Q: The target is a response regulatory domain-containing protein from Bacteria, and the binder is a 93-residue minibinder.

Target sequence: MRILLADDQKRTRQSLKALLSTSLPGAEIWEAGDGAEALKLAEEIRPRLVVMDIRMPELDGLAATRQIKSRWPEIKVLALSMYRDRQEEALAAGADLFVSKGESPECLLAALSSLL

Starting binder sequence: HKKKKLSEEELEELDEEYRKIFKKVIEEEGDDEESKVTFKRLEYVMKKAVFGGENIKLRLDVLKEFVSDLKKESGNELFDELLDILDILRKNR

Structure prediction before any mutation:
Amino acid sequence: MRILLADDQKRTRQSLKALLSTSLPGAEIWEAGDGAEALKLAEEIRPRLVVMDIRMPELDGLAATRQIKSRWPEIKVLALSMYRDRQEEALAAGADLFVSKGESPECLLAALSSLL
Amino acid sequence: HKKKKLSEEELEELDEEYRKIFKKVIEEEGDDEESKVTFKRLEYVMKKAVFGGENIKLRLDVLKEFVSDLKKESGNELFDELLDILDILRKNR
Repeated sequence: MRILLADDQKRTRQSLKALLSTSLPGAEIWEAGDGAEALKLAEEIRPRLVVMDIRMPELDGLAATRQIKSRWPEIKVLALSMYRDRQEEALAAGADLFVSKGESPECLLAALSSLL
Repeated sequence: HKKKKLSEEELEELDEEYRKIFKKVIEEEGDDEESKVTFKRLEYVMKKAVFGGENIKLRLDVLKEFVSDLKKESGNELFDELLDILDILRKNR
């Protein structure tokens, strides 16, 4: 099962990789540093799930979400943001679920599992 | 070292040790919300490494690499203490 992590902050992305590697032992974790790279990898590897870190005014993550869902609607997209008020934009872009980064690791893992 | 499993007392000591370390890490390195999220995730993963049994063993290398990168970026010796715990777990899990 392939999961793509998209986050421009290396330290934050690595923490998520560690969390998923520990909790989802069958997962292959791929990484992207921006929305353009995420879109390219979504096309190349066709992941089951994309975890898209969305920050305002980080518009390329929303654009990547729109394009991924338009072209490959079967790919699930979980949007992450520190700012809960970005939920409506993420869902309008086509994200299947939104989770605030302030939620516990347990909550994040439960949300991920609901999409798998 | 030949020990295959840590005793419950040894696991409890490691649990107390990493939790104390993470309190200090969050205090010293958690200067913004993104950093706090990072360290809360790392603490959760450490808990799984201590109590998660045999299926975590292959992923200790990913965790060790991440903590090593944190040490290189920060220079904080608290990350060396975490690496020591990971070495104990790798040898005895």

Every structure and every effect on binding discussed here was computed, not measured. Take the starting binder as the reference. Glu73, on its helix 3, forms a salt bridge with the target's Arg11. What does the mutation E73I do?

A: It makes no real difference to predicted binding, so the reference stays as it is. The salt bridge goes, and Ile73 lies against the target's Lys10 and Arg11 instead. In the same model, the binder's Glu29 forms a new salt bridge with Arg11. That may be why losing the acid at 73 costs so little.

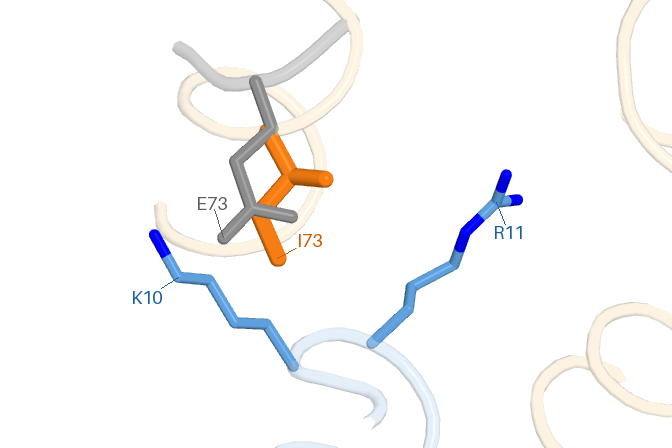
The E73I mutation, with the old side chain in gray, the new one in orange, and the target's Lys10 and Arg11 in blue. Throughout, dashed lines are the polar contacts of just the one model drawn; the description keeps to bonds found in a majority of the models.

Q: Arg59 is also on the binder's helix 3, at the edge of the contact, just reaching the target's Ser21, Thr22 and Pro25. What if its charge is reversed with R59D?

A: The variant comes out level with the reference, which is kept. Asp59 is shorter and only grazes Ser21, while the binder's Lys57 now rests on Pro25. The original arginine made only light contact, so there was probably little to lose.

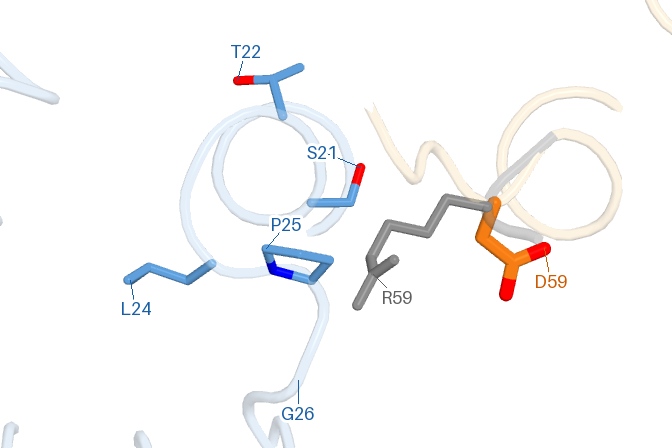
The R59D mutation beside the target's Ser21, Thr22 and Pro25.

Q: Tyr44, on the binder's helix 2, sits against the target's Leu19, Pro105, Glu106 and Leu109. What happens with Y44K?

A: This variant is a far poorer predicted binder, and the reference stands. The model no longer places the binder on the target with any confidence, so there are no new contacts to read. Lysine could in principle attract Glu106, but it also brings a charge to a spot lined by Leu19, Pro105 and Leu109, where the tyrosine ring had nonpolar neighbors. That mismatch is a likely reason.

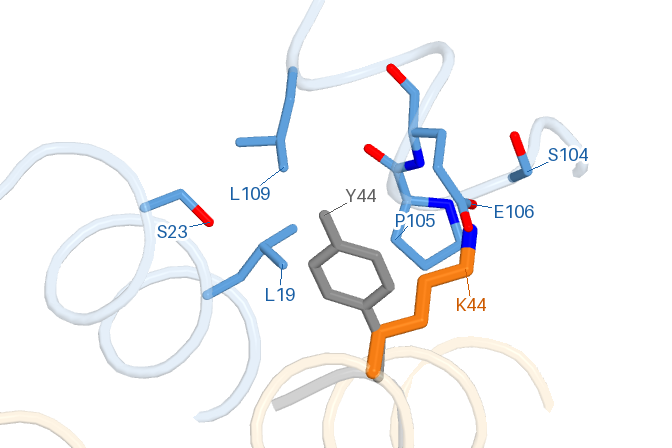
The Y44K variant laid onto the earlier pose, near the target's Leu19, Pro105, Glu106 and Leu109.

Q: Now two neighbors on helix 2 change together. Glu33 touches the target's Met82. Glu34 hydrogen-bonds to Thr12, forms salt bridges with Arg55 and Lys101, and touches Met82, though it also lies near the like-charged Asp53. What does E33N with E34R do?

A: The pair is expected to be a much weaker binder, and neither mutation is kept. Again, no dependable binding pose comes out. Arginine at 34 would put a positive charge where the target already has Arg55 and Lys101, so repulsion probably contributes. The two changes were made together, however, so the share due to each is unknown.

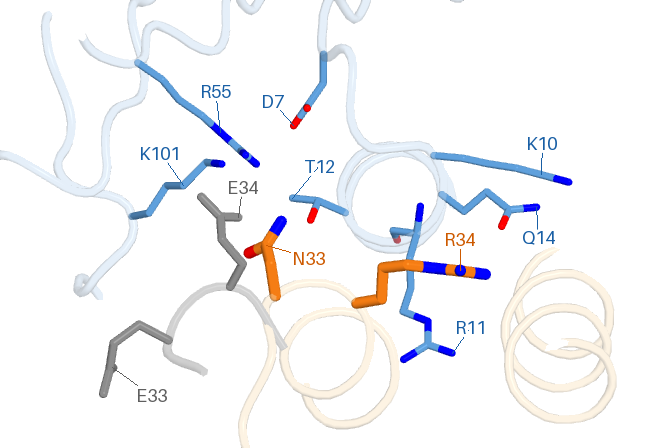
The E33N and E34R mutations laid onto the earlier pose, near the target's Thr12, Arg55 and Lys101.

Q: Back to Tyr44, this time with a smaller ring, and paired with a change at Leu70, a helix 3 residue that lies on the target's Arg11. How does Y44H with L70F fare?

A: By the score, it is neither superior nor inferior to the reference, which remains in place. His44 still covers Leu19, Pro105 and Glu106 and gains a hydrogen bond to Glu106, but it loses Leu109. Phe70 keeps the contact with Arg11. The pair is tolerated as a whole, though one change could be masking the other.

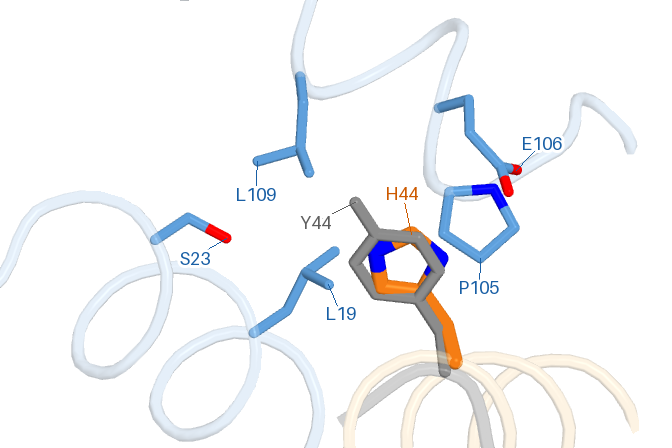
The Y44H mutation near the target's Leu19, Pro105, Glu106 and Leu109.

Q: And a ring at the edge position, R59H?

A: Predicted binding is essentially unchanged, so Arg59 stays. His59 settles on the target's Thr22, and the binder's Leu58 now reaches Pro25, while Phe66 loses its contact with Arg11. These small gains and losses may roughly cancel.

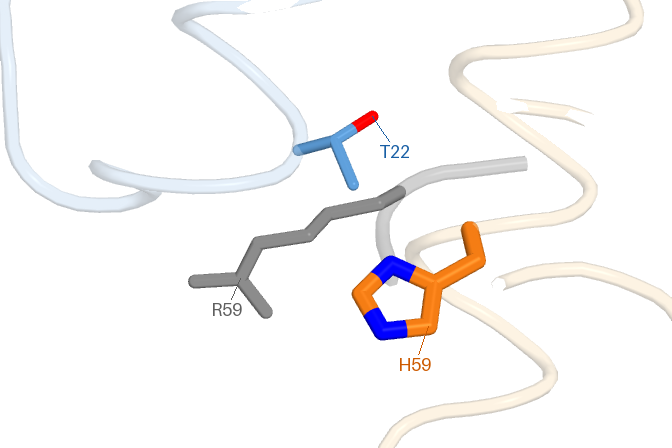
The R59H mutation, with the old binder laid onto the new pose, beside the target's Thr22.

Q: Arg41, on helix 2, hydrogen-bonds to the target's Ser15 and lies along Ser15, Leu16 and Leu19. What if it is shortened together with Tyr44, as R41S plus Y44V?

A: The double variant falls far behind in the prediction, and the reference is unchanged. Ser41 keeps contact with Ser15 and Leu19 but loses Leu16 and the hydrogen bond. Val44 keeps Leu19 and Pro105 but loses Glu106 and Leu109. Two smaller side chains cover less of the target, which plausibly explains the drop, though the pair doesn't show which loss matters more.

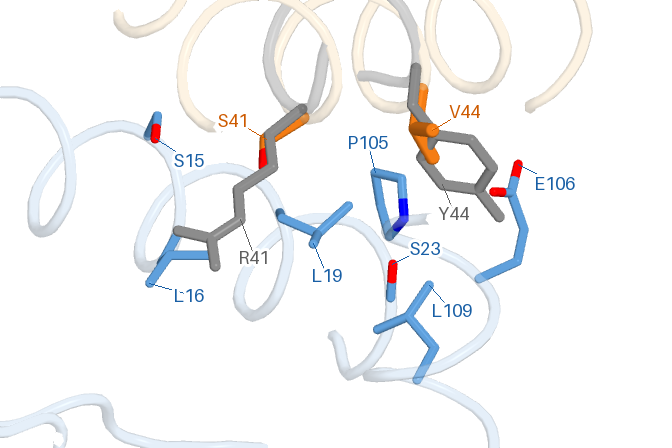
The R41S and Y44V mutations near the target's Ser15, Leu16, Leu19, Pro105, Glu106 and Leu109.

Q: Phe66, on helix 3, covers the target's Arg11, Gln14 and Ser15. Could an acid pair with that arginine, as in F66D?

A: F66D is predicted to impair binding severely, and Phe66 is retained. The variant has no trustworthy pose on the target. Any attraction to Arg11 evidently doesn't make up for the lost aromatic ring, whose broad surface is probably what this position supplies.

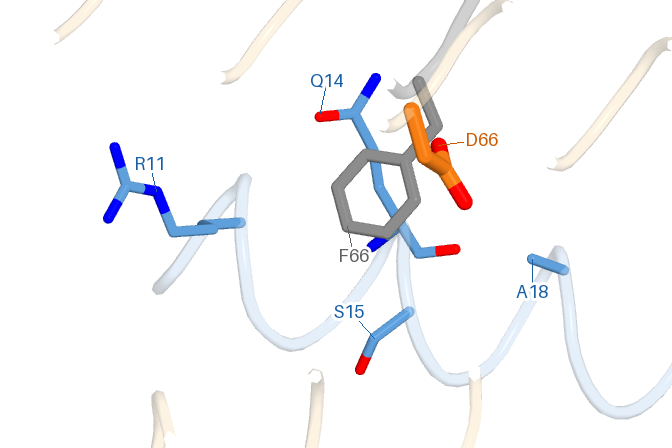
The F66D variant laid onto the earlier pose, near the target's Arg11, Gln14 and Ser15.

Q: Glu73 faces Arg11, so what does a positive charge do there? The variant pairs E73K with F39Y, a helix 2 position that only just reaches Arg11.

A: It is inferior by the score, and the reference holds. Lys73 replaces a salt bridge with a like charge close to Arg11, and repulsion is the natural suspect. Tyr39 touches Arg11 as lightly as Phe39 did, but its own effect wasn't separated out. A new hydrogen bond from the binder's Ser35 to Arg11 doesn't rescue the pair.

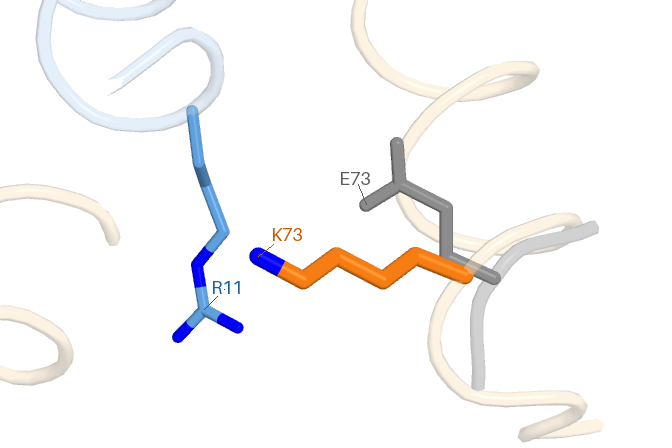
The E73K mutation beside the target's Arg11.

Q: What if the acid at 73 is kept but shortened, with E73D?

A: The prediction shows no meaningful change, and Glu73 stays. Asp73 only brushes Arg11 and no longer forms the salt bridge, perhaps because its side chain is shorter. As with E73I, losing that bridge does little by itself.

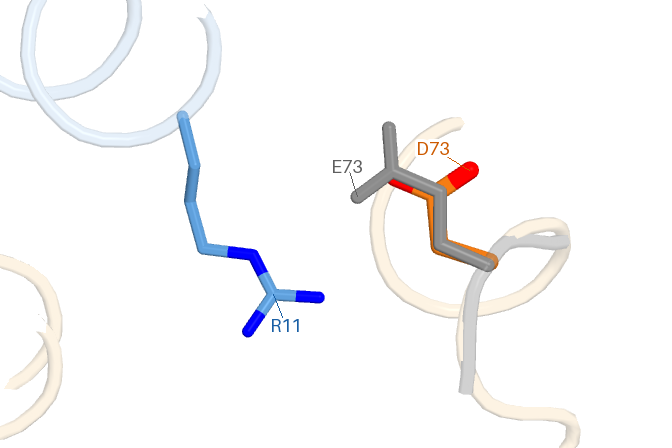
The E73D mutation beside the target's Arg11.

Q: Val37, on helix 2, touches the target's Met82 and Lys101. What happens when V37D is combined with R59W?

A: This is a much weaker predicted binder, so both original residues remain. The model finds no reliable pose. Asp37 gives up a nonpolar side chain beside Met82, and Trp59 brings much more bulk to the edge near Ser21 and Thr22. Either could be at fault, and the pair can't settle which.

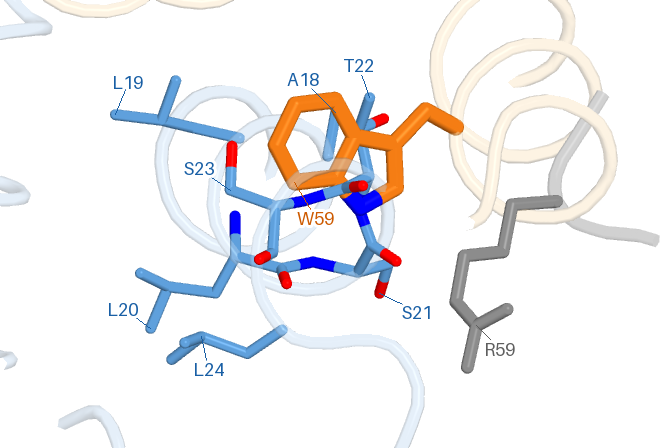
The R59W mutation laid onto the earlier pose, near the target's Ser21 and Thr22.

Q: Val45, on helix 2, lies on the target's Leu19 and Thr22. Lys4 is in a loop with no steady contact to the target. What does V45A with K4S do?

A: The variant comes out ahead in the prediction and becomes the new reference, carrying both mutations. Ala45 gives up Leu19 but touches Ala18 and keeps Thr22. Elsewhere, the binder's Leu63 now reaches Thr22 and Asp69 forms a salt bridge with Lys10, while Val37 loses Met82. A smaller residue at 45 may allow a closer fit. Position 4 touches nothing on the target, but its contribution wasn't tested separately.

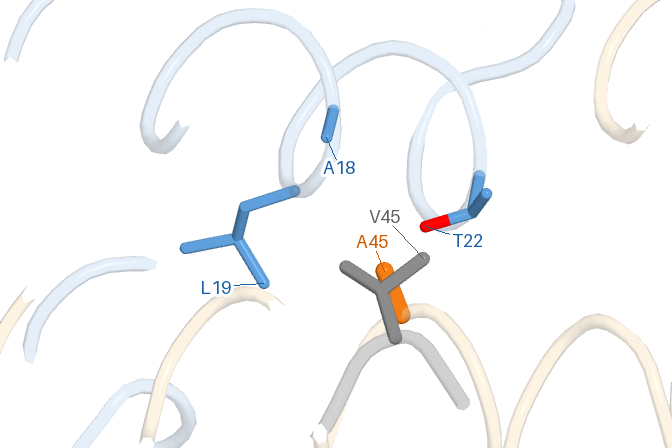
The V45A mutation near the target's Ala18, Leu19 and Thr22.

Q: In this new reference, Leu63 on helix 3 lies on Thr22. Does a larger side chain, L63F, cover more?

A: No, it is a poorer predicted binder and is dropped. Phe63 has no steady contact with the target, and nearby contacts to Ala18 from Ala45 and Val62 disappear. Arg41 and Arg59 gain hydrogen bonds to the target's backbone, at Thr12 and Pro25, without making up the difference. The ring is probably too bulky for this spot.

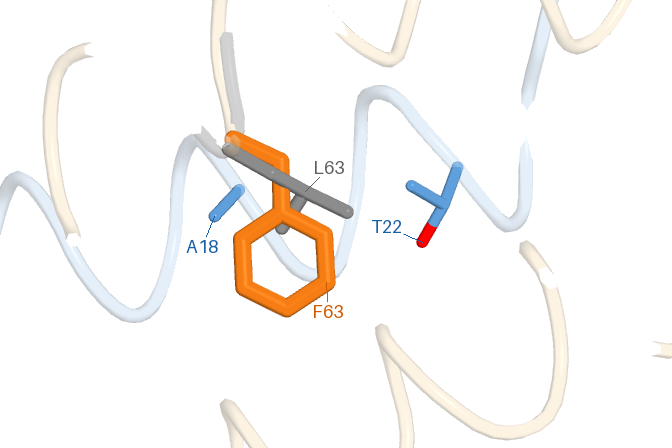
The L63F mutation near the target's Ala18 and Thr22.

Q: Leu70 still rests on Arg11. What about a change of shape at nearly constant size, L70I?

A: It is predicted to impair binding, and Leu70 stays. Ile70 still touches Arg11, so its own contact doesn't explain the result. The salt bridge from the binder's Asp69 to Lys10 is lost, which may matter, but the cause remains unclear.

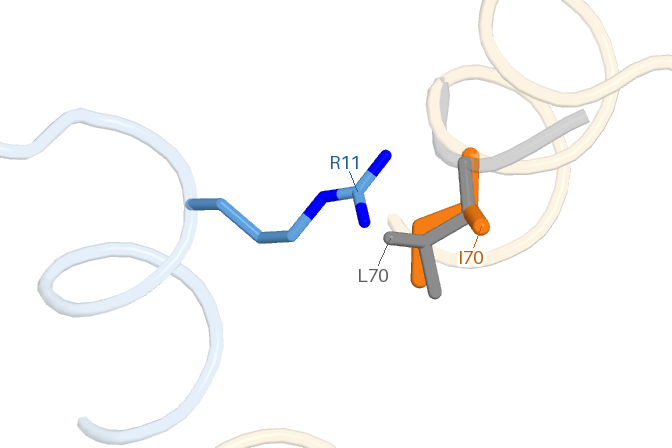
The L70I mutation beside the target's Arg11.

Q: Arg41 still hydrogen-bonds to Ser15 and lies along Ser15, Leu16 and Leu19. What does R41W do?

A: It is superior by the score, and the reference now carries Trp41 as well as Ala45 and Ser4. The hydrogen bond goes, but the tryptophan covers Thr12, Ser15, Leu16, Leu19, Leu80, Lys101, Pro105 and Leu108. Its large aromatic surface, touching several nonpolar residues, is the likely benefit. The gain comes even though Asp69 loses its salt bridge with Lys10.

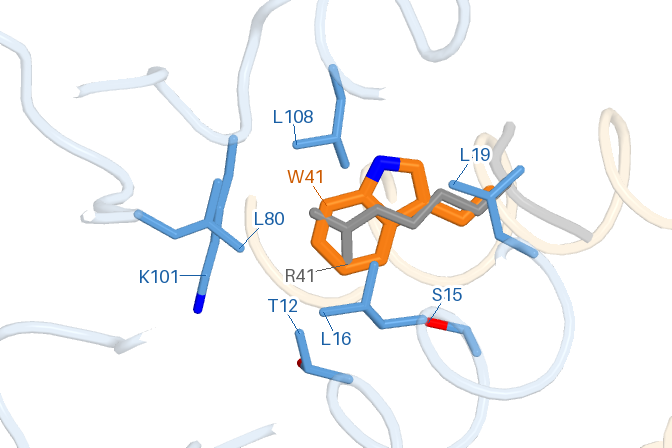
The R41W mutation among the target's Thr12, Ser15, Leu16, Leu19, Leu80, Lys101 and Leu108.

Q: With Trp41 in place, does Tyr44 still need a ring? Consider Y44L.

A: Apparently not: predicted binding is about equal, and the reference keeps its tyrosine. Leu44 touches the same four residues, Leu19, Pro105, Glu106 and Leu109. Lys40 loses its contacts with Gly102, Glu103 and Pro105, yet the overall prediction barely moves. An uncharged side chain of good size seems to be enough here.

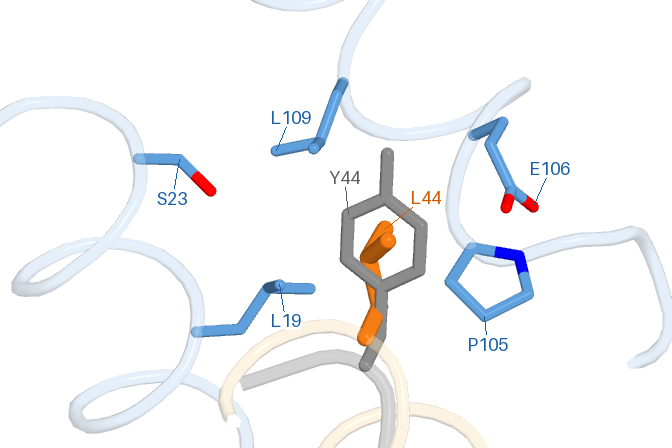
The Y44L mutation near the target's Leu19, Pro105, Glu106 and Leu109.

Q: Thr38, on helix 2, touches the target's Arg11 and Ser15 and hydrogen-bonds to Thr12. What if that polar group is removed with T38I?

A: The variant is expected to be a stronger binder and becomes the reference, adding Ile38 to the earlier changes. The side chain's hydrogen bond to Thr12 is gone, but Ile38 packs against Arg11, Thr12 and Ser15, and its backbone hydrogen-bonds to Ser15. The larger nonpolar surface probably outweighs the lost polar contact.

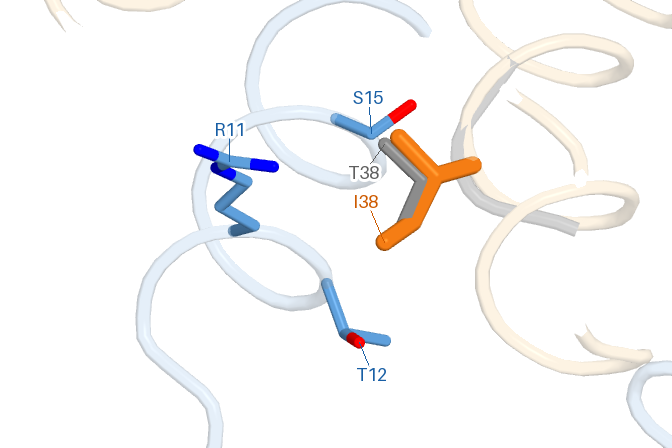
The T38I mutation near the target's Arg11, Thr12 and Ser15.

Q: Glu33 now only skims Met82, while Arg59 touches Ser21 and Pro25 and hydrogen-bonds to Pro25's backbone. What do E33I and R59F do together?

A: Together they are predicted to weaken binding greatly, so neither is carried forward. Both new side chains do make contact: Ile33 with Met82, and Phe59 with Ala18 and Thr22. But Arg59's hydrogen bond is lost, and so are Glu34's salt bridge with Lys101 and its contact with Thr12. Those losses may weigh more than the added nonpolar surface, though the pair doesn't reveal which mutation is responsible.

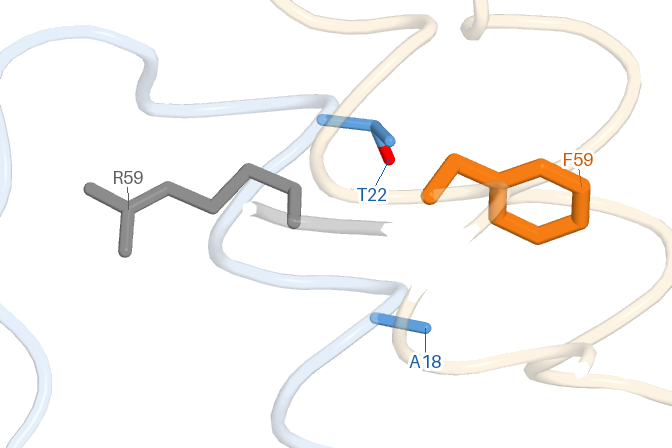
The R59F mutation, with the old binder laid onto the new pose, near the target's Ala18 and Thr22.

Q: Val62, on helix 3, lies against the target's Lys17, Ala18 and Ser21. Does a slightly longer side chain, V62I, help?

A: It comes out behind in the prediction, and Val62 stays. Ile62 touches Ala18 and Ser21 only lightly and loses Lys17. Lys40 and Asp69 also lose contacts, with Glu103 and Pro105 and with Gln14 respectively. The extra bulk probably fits poorly against this surface.

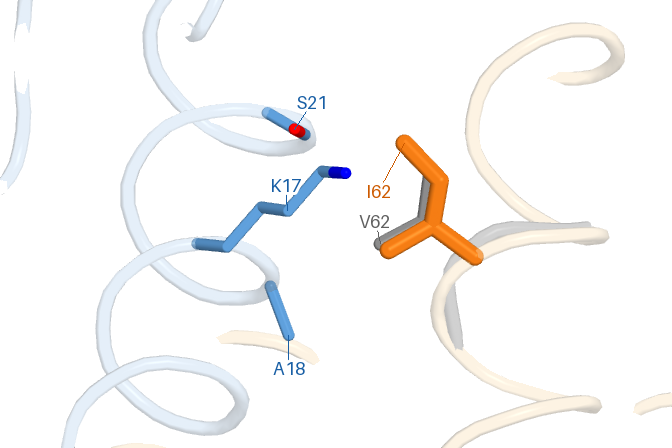
The V62I mutation near the target's Lys17, Ala18 and Ser21.

Q: Which design is the best overall, then?

A: It is the reference carrying K4S, V45A, R41W and T38I, and it is predicted to bind far better than the starting design.

Final binder sequence: HKKSKLSEEELEELDEEYRKIFKKVIEEEGDDEESKVIFKWLEYAMKKAVFGGENIKLRLDVLKEFVSDLKKESGNELFDELLDILDILRKNR

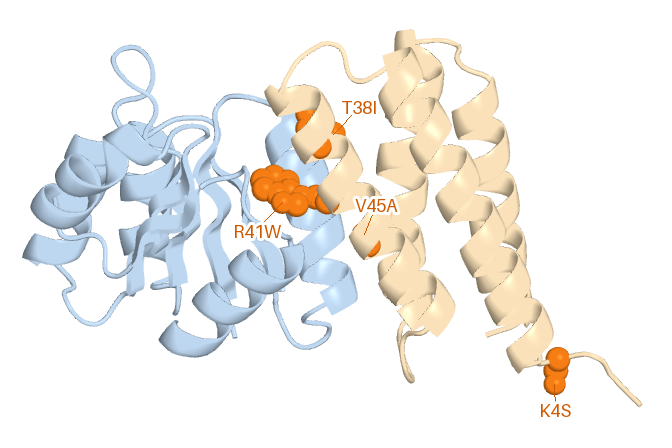
The whole final complex, with the target in pale blue, the binder in pale orange, and the side chains that differ from the start as orange spheres.

Q: What does this target want from a binder?

A: The predictions favor a helix 2 with a broad, mostly nonpolar face. Position 41 rewards a large aromatic that spans Ser15, Leu16, Leu19 and Leu80, and position 38 a branched nonpolar residue against Arg11, Thr12 and Ser15. Position 44 accepts tyrosine or leucine, and histidine in a pair, but not lysine. At 45, small alanine appears to suit the surface near Ala18 and Thr22, with the caveat that it arrived alongside K4S.

Helix 3 needs a closer fit. Phenylalanine at 66 should stay aromatic rather than become acidic, while leucine at 63 and valine at 62 are best not enlarged. Leucine at 70 is preferred over isoleucine, for reasons the contacts leave open.

Charge matters where the target is positive. Glutamate at 34 suits Lys101, and reversing it looks risky, though that was tested only in a pair. Near Arg11, position 73 tolerates glutamate, aspartate or isoleucine, while lysine did worse alongside another change. Position 59, at the edge, tolerates arginine, aspartate or histidine; large aromatics there appeared only in pairs that failed, so they are a doubtful choice rather than a proven fault.